# Substitutions in a minibinder against a MOSC domain-containing protein

The starting design is a 93-residue minibinder that rests three strands and a loop against the strands and loops of its target, a MOSC domain-containing protein.

Target sequence: MSRIESILIRPRQGEAVQILESCDLVAGFGISGDHHYRSNCLNKDQVTLIESEALVAAERDYSISLSHEESGRNLLTSGVYLNHLVGKVFQIGEAKLLGIELCEPCGTLERSTKKGVIKALIHRGGLRAEIIKSGLIQTGDPVNIEPTA

Starting design: HKKLVPLVKVKVPKKIFDGKSDEAEAVEVEPAGPEFKKLVEKVEVAARNGEFAVLYTDKNGKRKIENIDKDNAEVVEEEGDYYYAILYKEVEQ

Modelled complex:
């Protein structure tokens, strides 16, 4: 069963993340309170997600311990394979999202955390998503994939 | 049985209201009904492509987001490149 395990925002670039029980996803803007939140936020910058399973695998297979907070992604998920959501519409709580592209680990992430993170998370770094219908989400919400025609 | 209840009045660029622009914009808001007169300080409206997300905290302290499209909006005034429109929420009777 899929669910949102944790919600993070970073209010200003370079600041510590904040853990939220719930948040507002706003189409065209992003997550209210997050540093990317602005009018005309690029579709790929509005929401990022990462699988808890990917973090577990990084430690299991590469001895790289990376927390959700250290990953820098907004939403931690379980029970859903995020890579399959590229190009797909999915619902979390009251919001609808469109998977845009994989959120690959970058040099900035590795420099800000630890050596080996890129190798440990390549092709498993998460998903960048656009908000297509605004809505409230909260921890515990399922990730429901809309069927295609 | 549903009825329309006014929530807010917005000043919105015509191109965004008409769906002729992909731009997303936070728009000016004023109260338009009794529910919002007590909550105006906590109301935000994001307009995009003829759709409006109205974000507020209700009288019970619960966060709400109402998605309203232009079909549930009434243009009441025009000024230059802007419409003034009342946004309505559908409620069960």
């Amino acid at each position: 069963m899929s669910r949102i395990e944790s919600i993070l925002i970073r209010p200003r670039q370079g600041e510590a993340v904040q853990i939220l029980e719930s948040c507002d996803l706003v189409a065209g803007f992003g997550i209210s309170g997050d540093h990317h939140y602005r009018s005309n936020c690029l579709n790929k910058d509005q929401v990022t997600l990462i699988e808890s399973e990917a973090l577990v695998a990084a430690e299991r297979d590469y001895s790289i311990s990376l927390s959700h907070e250290e990953s820098g992604r907004n939403l931690l998920t379980s029970g859903v394979y995020l890579n399959h959501l590229v190009g797909k519409v999915f619902q979390i709580g009251e919001a609808k999202l469109l998977g845009i592209e994989l959120c690959e680990p970058c040099g900035t992430l590795e420099r800000s955390t630890k050596k080996g993170v890129i190798k440990a998370l390549i092709h498993r770094g998460g998903l960048r998503a656009e908000i297509i219908k605004s809505g409230l989400i909260q921890t515990g919400d399922p990730v429901n994939i809309e069927p295609t025609a | 049985h549903k009825k329309l209840v006014p929530l807010v009045k917005v000043k919105v660029p015509k191109k965004i209201f008409d769906g002729k622009s992909d731009e997303a914009e936070a728009v000016e808001v004023e109260p338009a009904g009794p529910e919002f007169k007590k909550l105006v300080e906590k109301v935000e409206v994001a307009a995009r492509n003829g759709e409006f997300a109205v974000l507020y905290t209700d009288k019970n302290g619960k966060r709400k987001i109402e998605n309203i499209d232009k079909d549930n909006a009434e243009v009441v005034e025009e000024e230059g490149d802007y419409y003034y429109a009342i946004l309505y929420k559908e409620v069960e009777q």

All structures and outcomes here come from predicted complexes and their scoring, not from measurement.

Binder A24, A26 and A46 gather around target F29, while binder L55 lies against target D24 and V26. Binder I65 and N67 meet target S134, and binder R48 and R63 form salt bridges with target E130 and D24, respectively.

Each variant is built on and compared with the template, the best design so far. Residues belong to the binder unless marked as the target's.

## I65H

What does histidine do at this position in strand 5?

Result: The variant ranks lower. H65 keeps isoleucine's packing against target D24, S134 and G135 and adds a hydrogen bond to that aspartate, but R48 loses its salt bridge. The new bond may not repay that loss and the burial of a more polar group.

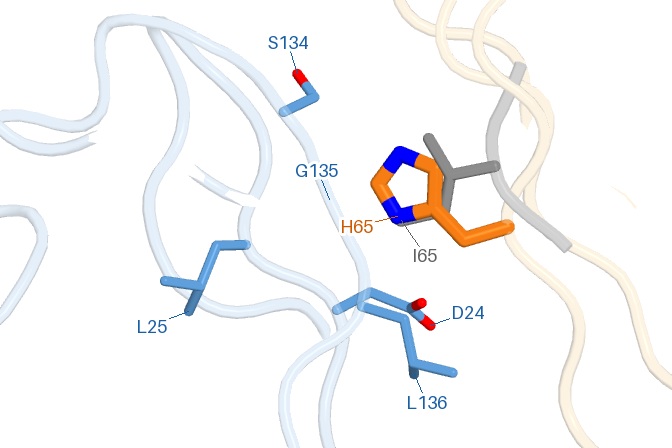
I65H beside target D24, L25, S134, G135 and L136, with the old side chain gray, the new one orange and target residues blue. Here and below, any dashes link polar atoms that lie close in one sampled model; some don't hold up in repeat predictions, and the text doesn't count them.

## A24S

How does adding a hydroxyl to this loop residue affect the design?

Result: Predicted binding is stronger, and A24S enters the template. Serine preserves alanine's contacts with target G28, F29 and N40 and adds hydrogen bonds to the backbone of target G28 and N40. It seems small enough to fit while reaching exposed backbone groups.

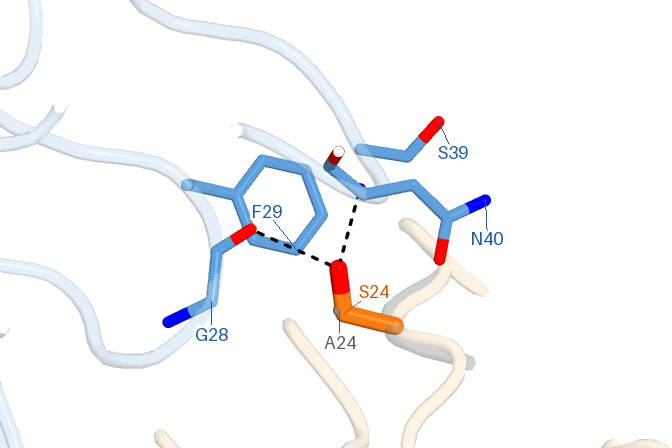
A24S with target G28, F29, S39 and N40.

## S24T + R48H

What follows from threonine in the loop and histidine in strand 3?

Result: This variant is far inferior by the score. T24 still bonds to the backbone of target N40 but no longer to that of target G28. R48 lies against target A27 in the template, whereas the shorter histidine finds no steady partner. Either loss could contribute.

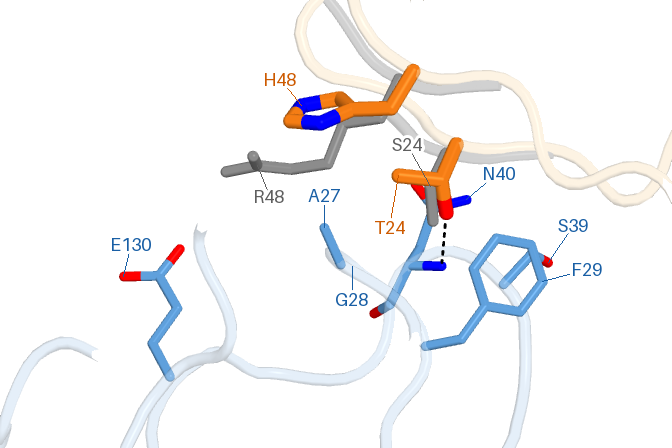
S24T + R48H with target A27, G28, F29, S39, N40 and E130.

## S24K + I65H

How does a loop lysine fare alongside histidine in strand 5?

Result: By the model, the design is much less likely to bind. It has no reliable placement on the target. Since I65H alone costs less, the long lysine probably adds to the damage by removing serine's close hydrogen bonds.

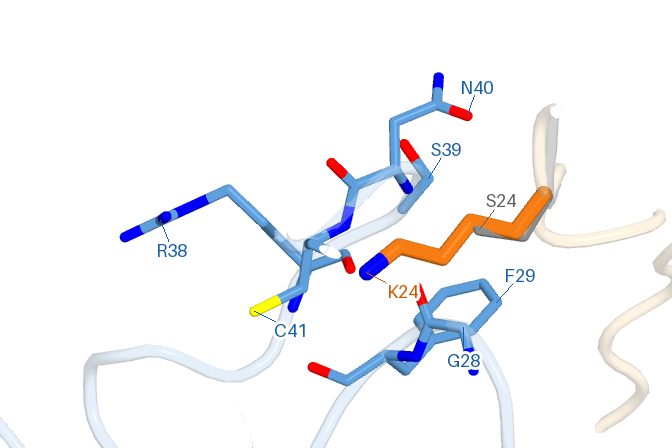
S24K laid onto the earlier design's pose, with target G28, F29, R38, S39, N40 and C41.

## E25M + N67W

What happens with methionine in the loop and tryptophan in strand 5?

Result: The variant ranks far lower. In the template, E25 only grazes target F29 and S39, and N67 bonds to the backbone of target S134. Tryptophan may be too bulky there, but the new complex is too uncertain to tell.

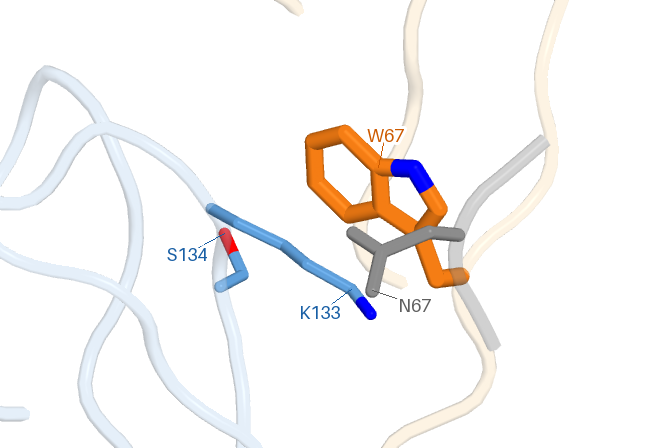
N67W with target K133 and S134.

## E25P + R48M

What is the effect of a loop proline paired with methionine in strand 3?

Result: A weaker binder is expected. M48 touches target A27 as arginine does, and position 25 stays peripheral. S24 gains a backbone bond to target N40 but loses its packing on target F29, and I65 parts from target D24. Proline's rigidity may shift the loop.

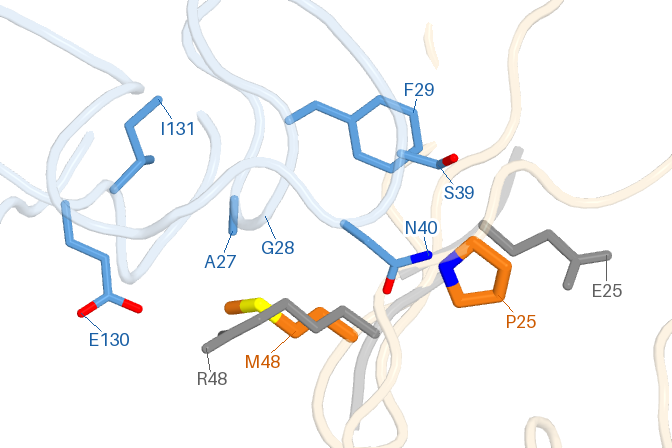
E25P + R48M with target A27, G28, F29, S39, N40, E130 and I131.

## A26V + N72D

How do valine and aspartate fare at these loop positions?

Result: Predicted binding is weaker. Position 26 still meets target F29, and position 72 has no steady contact either way. E44 gains a hydrogen bond to target Y37 and R48 one to target A27, yet S24 loses its hold on target G28. The larger valine may displace the nearby serine.

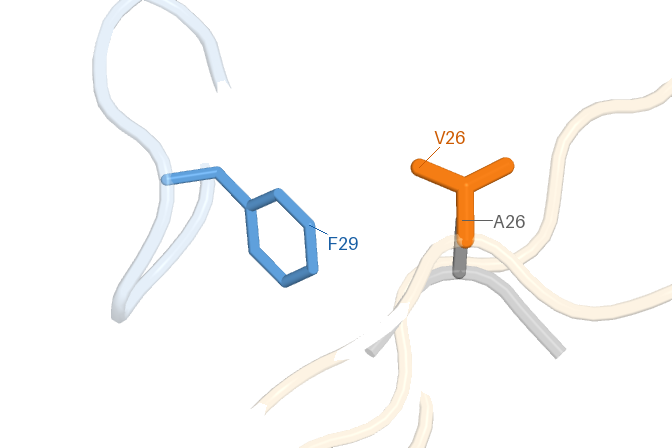
A26V with target F29.

## V27A + N67V

What comes of trimming a loop valine and placing another in strand 5?

Result: The variant is superior by the score and becomes the template. Position 27 has no steady contact before or after. V67 packs against target S134 in place of asparagine's hydrogen bond, and E51 now bonds to that serine's backbone and side chain, while R63 loses its salt bridge. This rearrangement plausibly explains the gain, though neither substitution is tested alone.

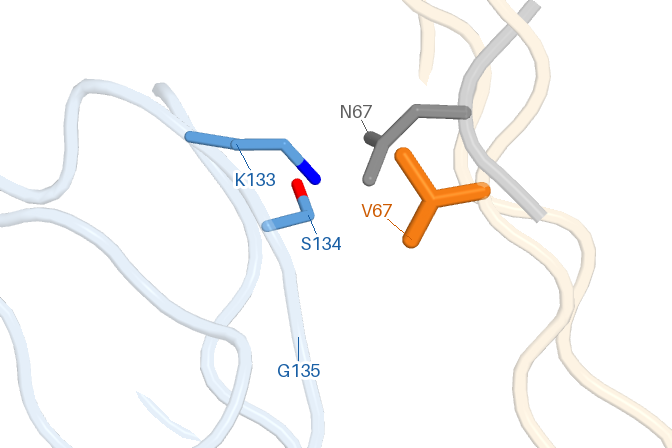
N67V with target K133, S134 and G135.

## P34E + L39E

What do two glutamates in helix 2 do?

Result: The design ranks higher, so both are carried forward. Neither position has a steady target contact before or after, and the contacts do not explain the gain.

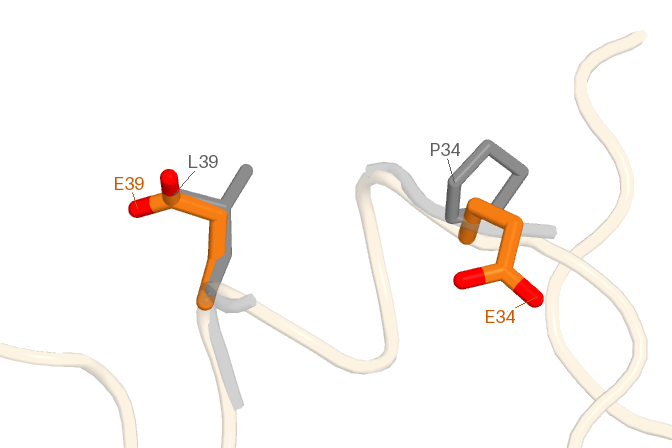
P34E + L39E, with no target residue close enough to be drawn.

## E51Y + V67N

How does tyrosine in strand 4 combine with a return to asparagine in strand 5?

Result: The model finds the variant less likely to bind. Y51 gives up glutamate's packing on target K133 and S134 and its hydrogen bonds to the latter. N67 regains its bond and R63 its salt bridge, apparently without making up the difference. L55 also leaves target V26, and R48 leaves target A27.

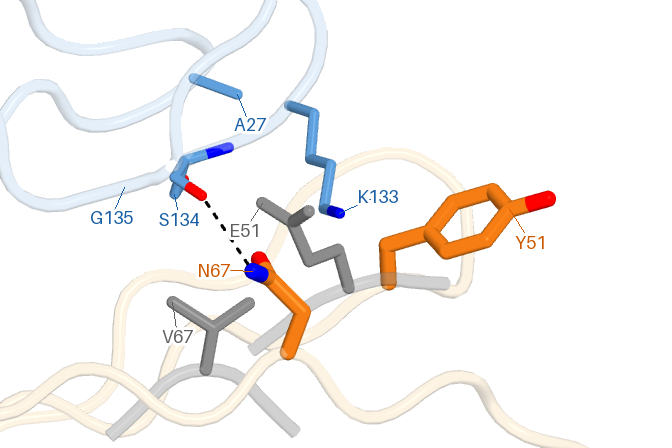
E51Y + V67N with target A27, K133, S134 and G135.

## S24A + V67N

What if these loop and strand positions both revert to their starting residues?

Result: Predicted binding is much weaker. A24 keeps its packing and bonds to target N40 through its own backbone, but has no hydroxyl for target G28. The N67 bond and R63 salt bridge return, while E51 loses its bonds to target S134. This suggests that N67 and E51 compete for that serine.

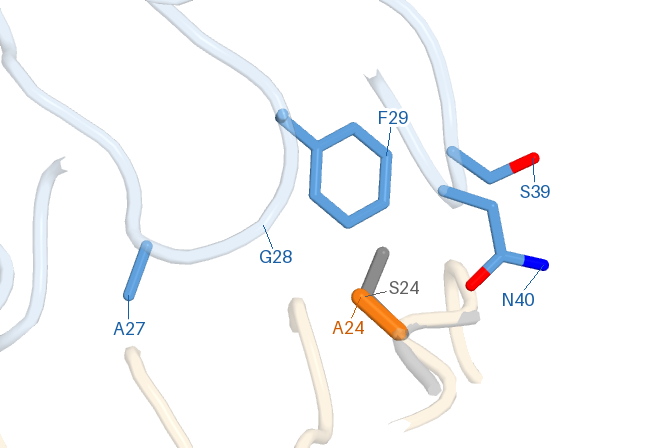
S24A with target A27, G28, F29, S39 and N40.

## L55K + K64R

How does the design respond to lysine in strand 4 and arginine in strand 5?

Result: It ranks far lower. K55 trades leucine's packing on target D24 and V26 for a hydrogen bond to target S32, and position 64 loses a faint contact with target D24. Losing the nonpolar contact with the target's valine is the likelier cause.

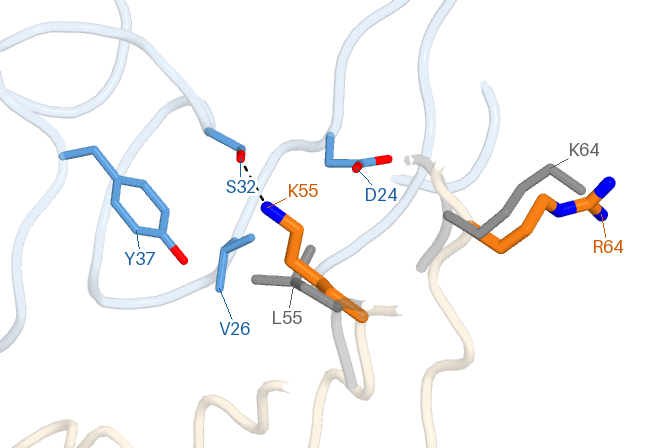
L55K + K64R with target D24, V26, S32 and Y37.

## A47I + L55W

What do larger hydrophobic residues do in strands 3 and 4?

Result: The variant is expected to be a much weaker binder, and no dependable pose emerges. In the template, A47 only brushes target F29, and L55 already reaches target D24 and V26, so the added bulk may have nowhere to go.

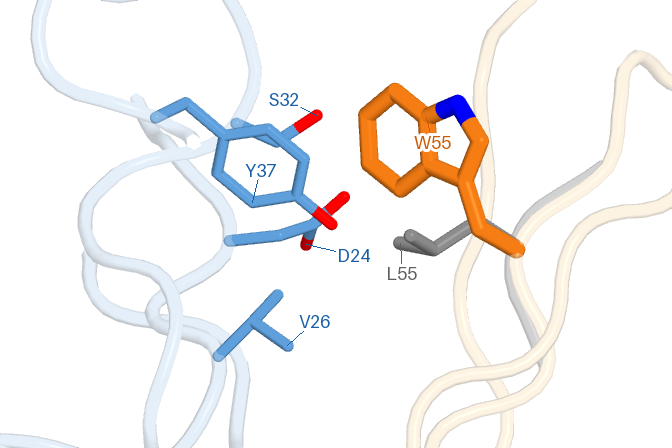
L55W laid onto the earlier design's pose, with target D24, V26, S32 and Y37.

## A47L + L55R

How do leucine and arginine fare at the same positions?

Result: They are far inferior by the score, and the binder's placement is uncertain. Arginine could in principle pair with target D24, but it also brings charge beside the nonpolar target V26. Crowding by L47 is another possible cause.

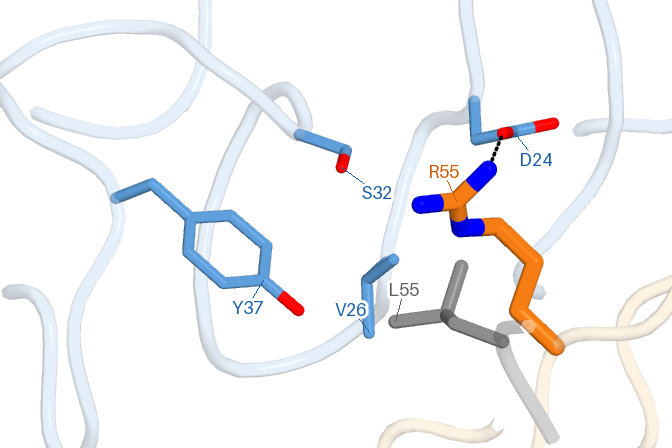
L55R with target D24, V26, S32 and Y37.

## A46M + E51P

What happens with methionine in strand 3 and proline in strand 4?

Result: Binding is much less likely by the model, which settles on no trustworthy complex. Methionine may overfill alanine's space against target F29. Proline cannot make glutamate's hydrogen bonds to target S134 and may distort the strand.

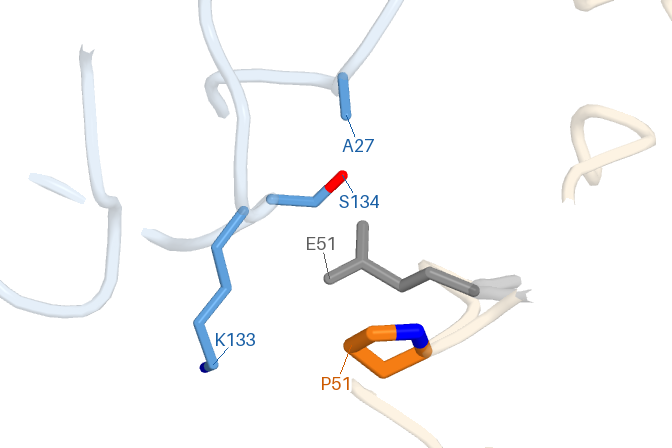
E51P laid onto the earlier design's pose, with target A27, K133 and S134.

## E51M + A53Y

What is the effect of methionine and tyrosine together in strand 4?

Result: The variant ranks far lower, with no reliable pose to inspect. Methionine lacks the carboxylate that engages target S134. Tyrosine may not fit where A53 lightly touches target V26 and S134.

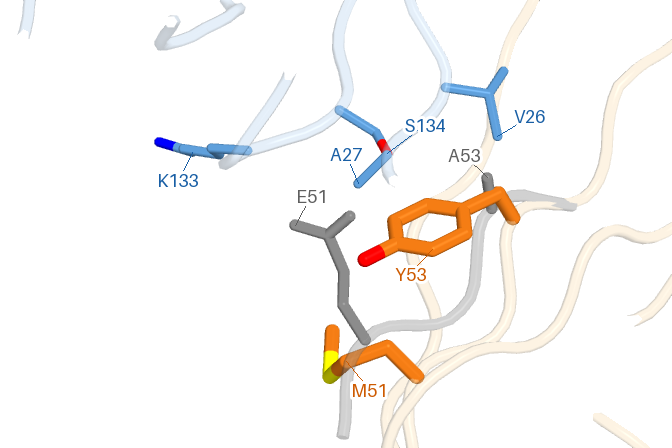
E51M + A53Y with target V26, A27, K133 and S134.

## E25F + A53L

How does a loop phenylalanine combine with leucine in strand 4?

Result: Predicted binding is far weaker, and the docking is unresolved. Both original residues only skim the target. A second large drop with a bigger residue at 53 hints at limited room near target V26 and S134, though E25F could also be responsible.

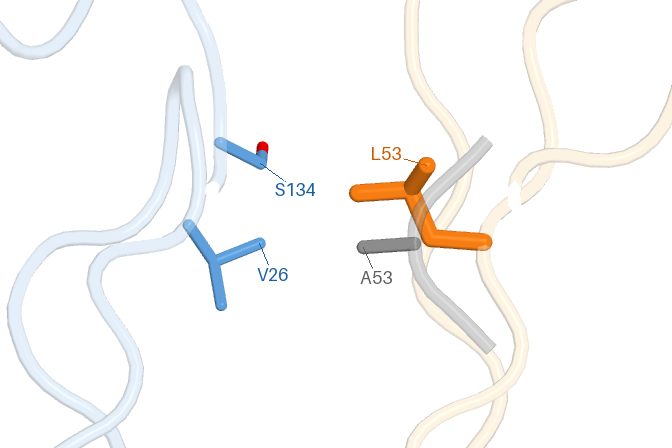
A53L with target V26 and S134.

## A26I + L55K

What follows from isoleucine in the loop and lysine in strand 4?

Result: A much weaker binder is expected. I26 keeps alanine's contact with target F29, while K55 again abandons target D24 and V26 for target S32. The same shift alongside a different second substitution points to the loss of leucine, without isolating it.

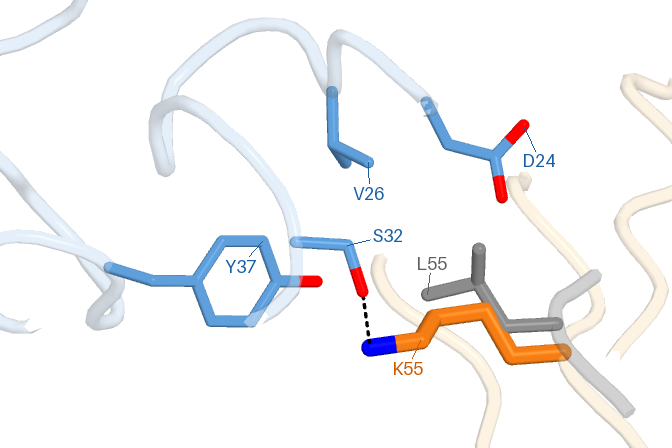
L55K with target D24, V26, S32 and Y37.

## A24S + V27A + P34E + L39E + N67V

The best design overall carries these five substitutions. It ranks far higher than the start, and its interface is predicted with confidence.

Final design: HKKLVPLVKVKVPKKIFDGKSDESEAAEVEPAGEEFKKEVEKVEVAARNGEFAVLYTDKNGKRKIEVIDKDNAEVVEEEGDYYYAILYKEVEQ

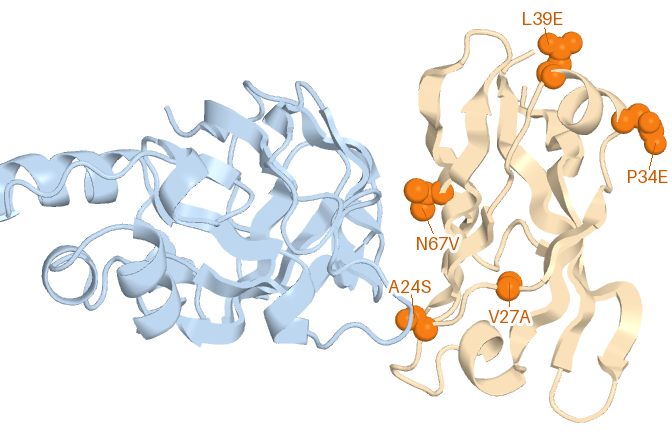
The whole final complex, with the target pale blue, the binder pale orange and side chains that differ from the start as orange spheres.

## What this target wants from a binder

The predictions favor serine at binder position 24, bonding to the backbone of target G28 and N40, with alanines at 26 and 46 against target F29. At target S134, they favor hydrogen bonds from E51 combined with compact nonpolar packing from V67. Aliphatic L55 covers target D24 and V26, I65 adds packing on target D24, and the long, positive R48 reaches target A27 and E130.

Variants rank lower when they put charge or a large ring at 55, replace E51 or R48, or enlarge positions 24, 26, 46, 47 or 53. These warnings come from paired substitutions, so individual blame is uncertain. Histidine at 65 ranks lower on its own despite adding a hydrogen bond: the predictions favor new polar contacts that leave the surrounding fit largely intact.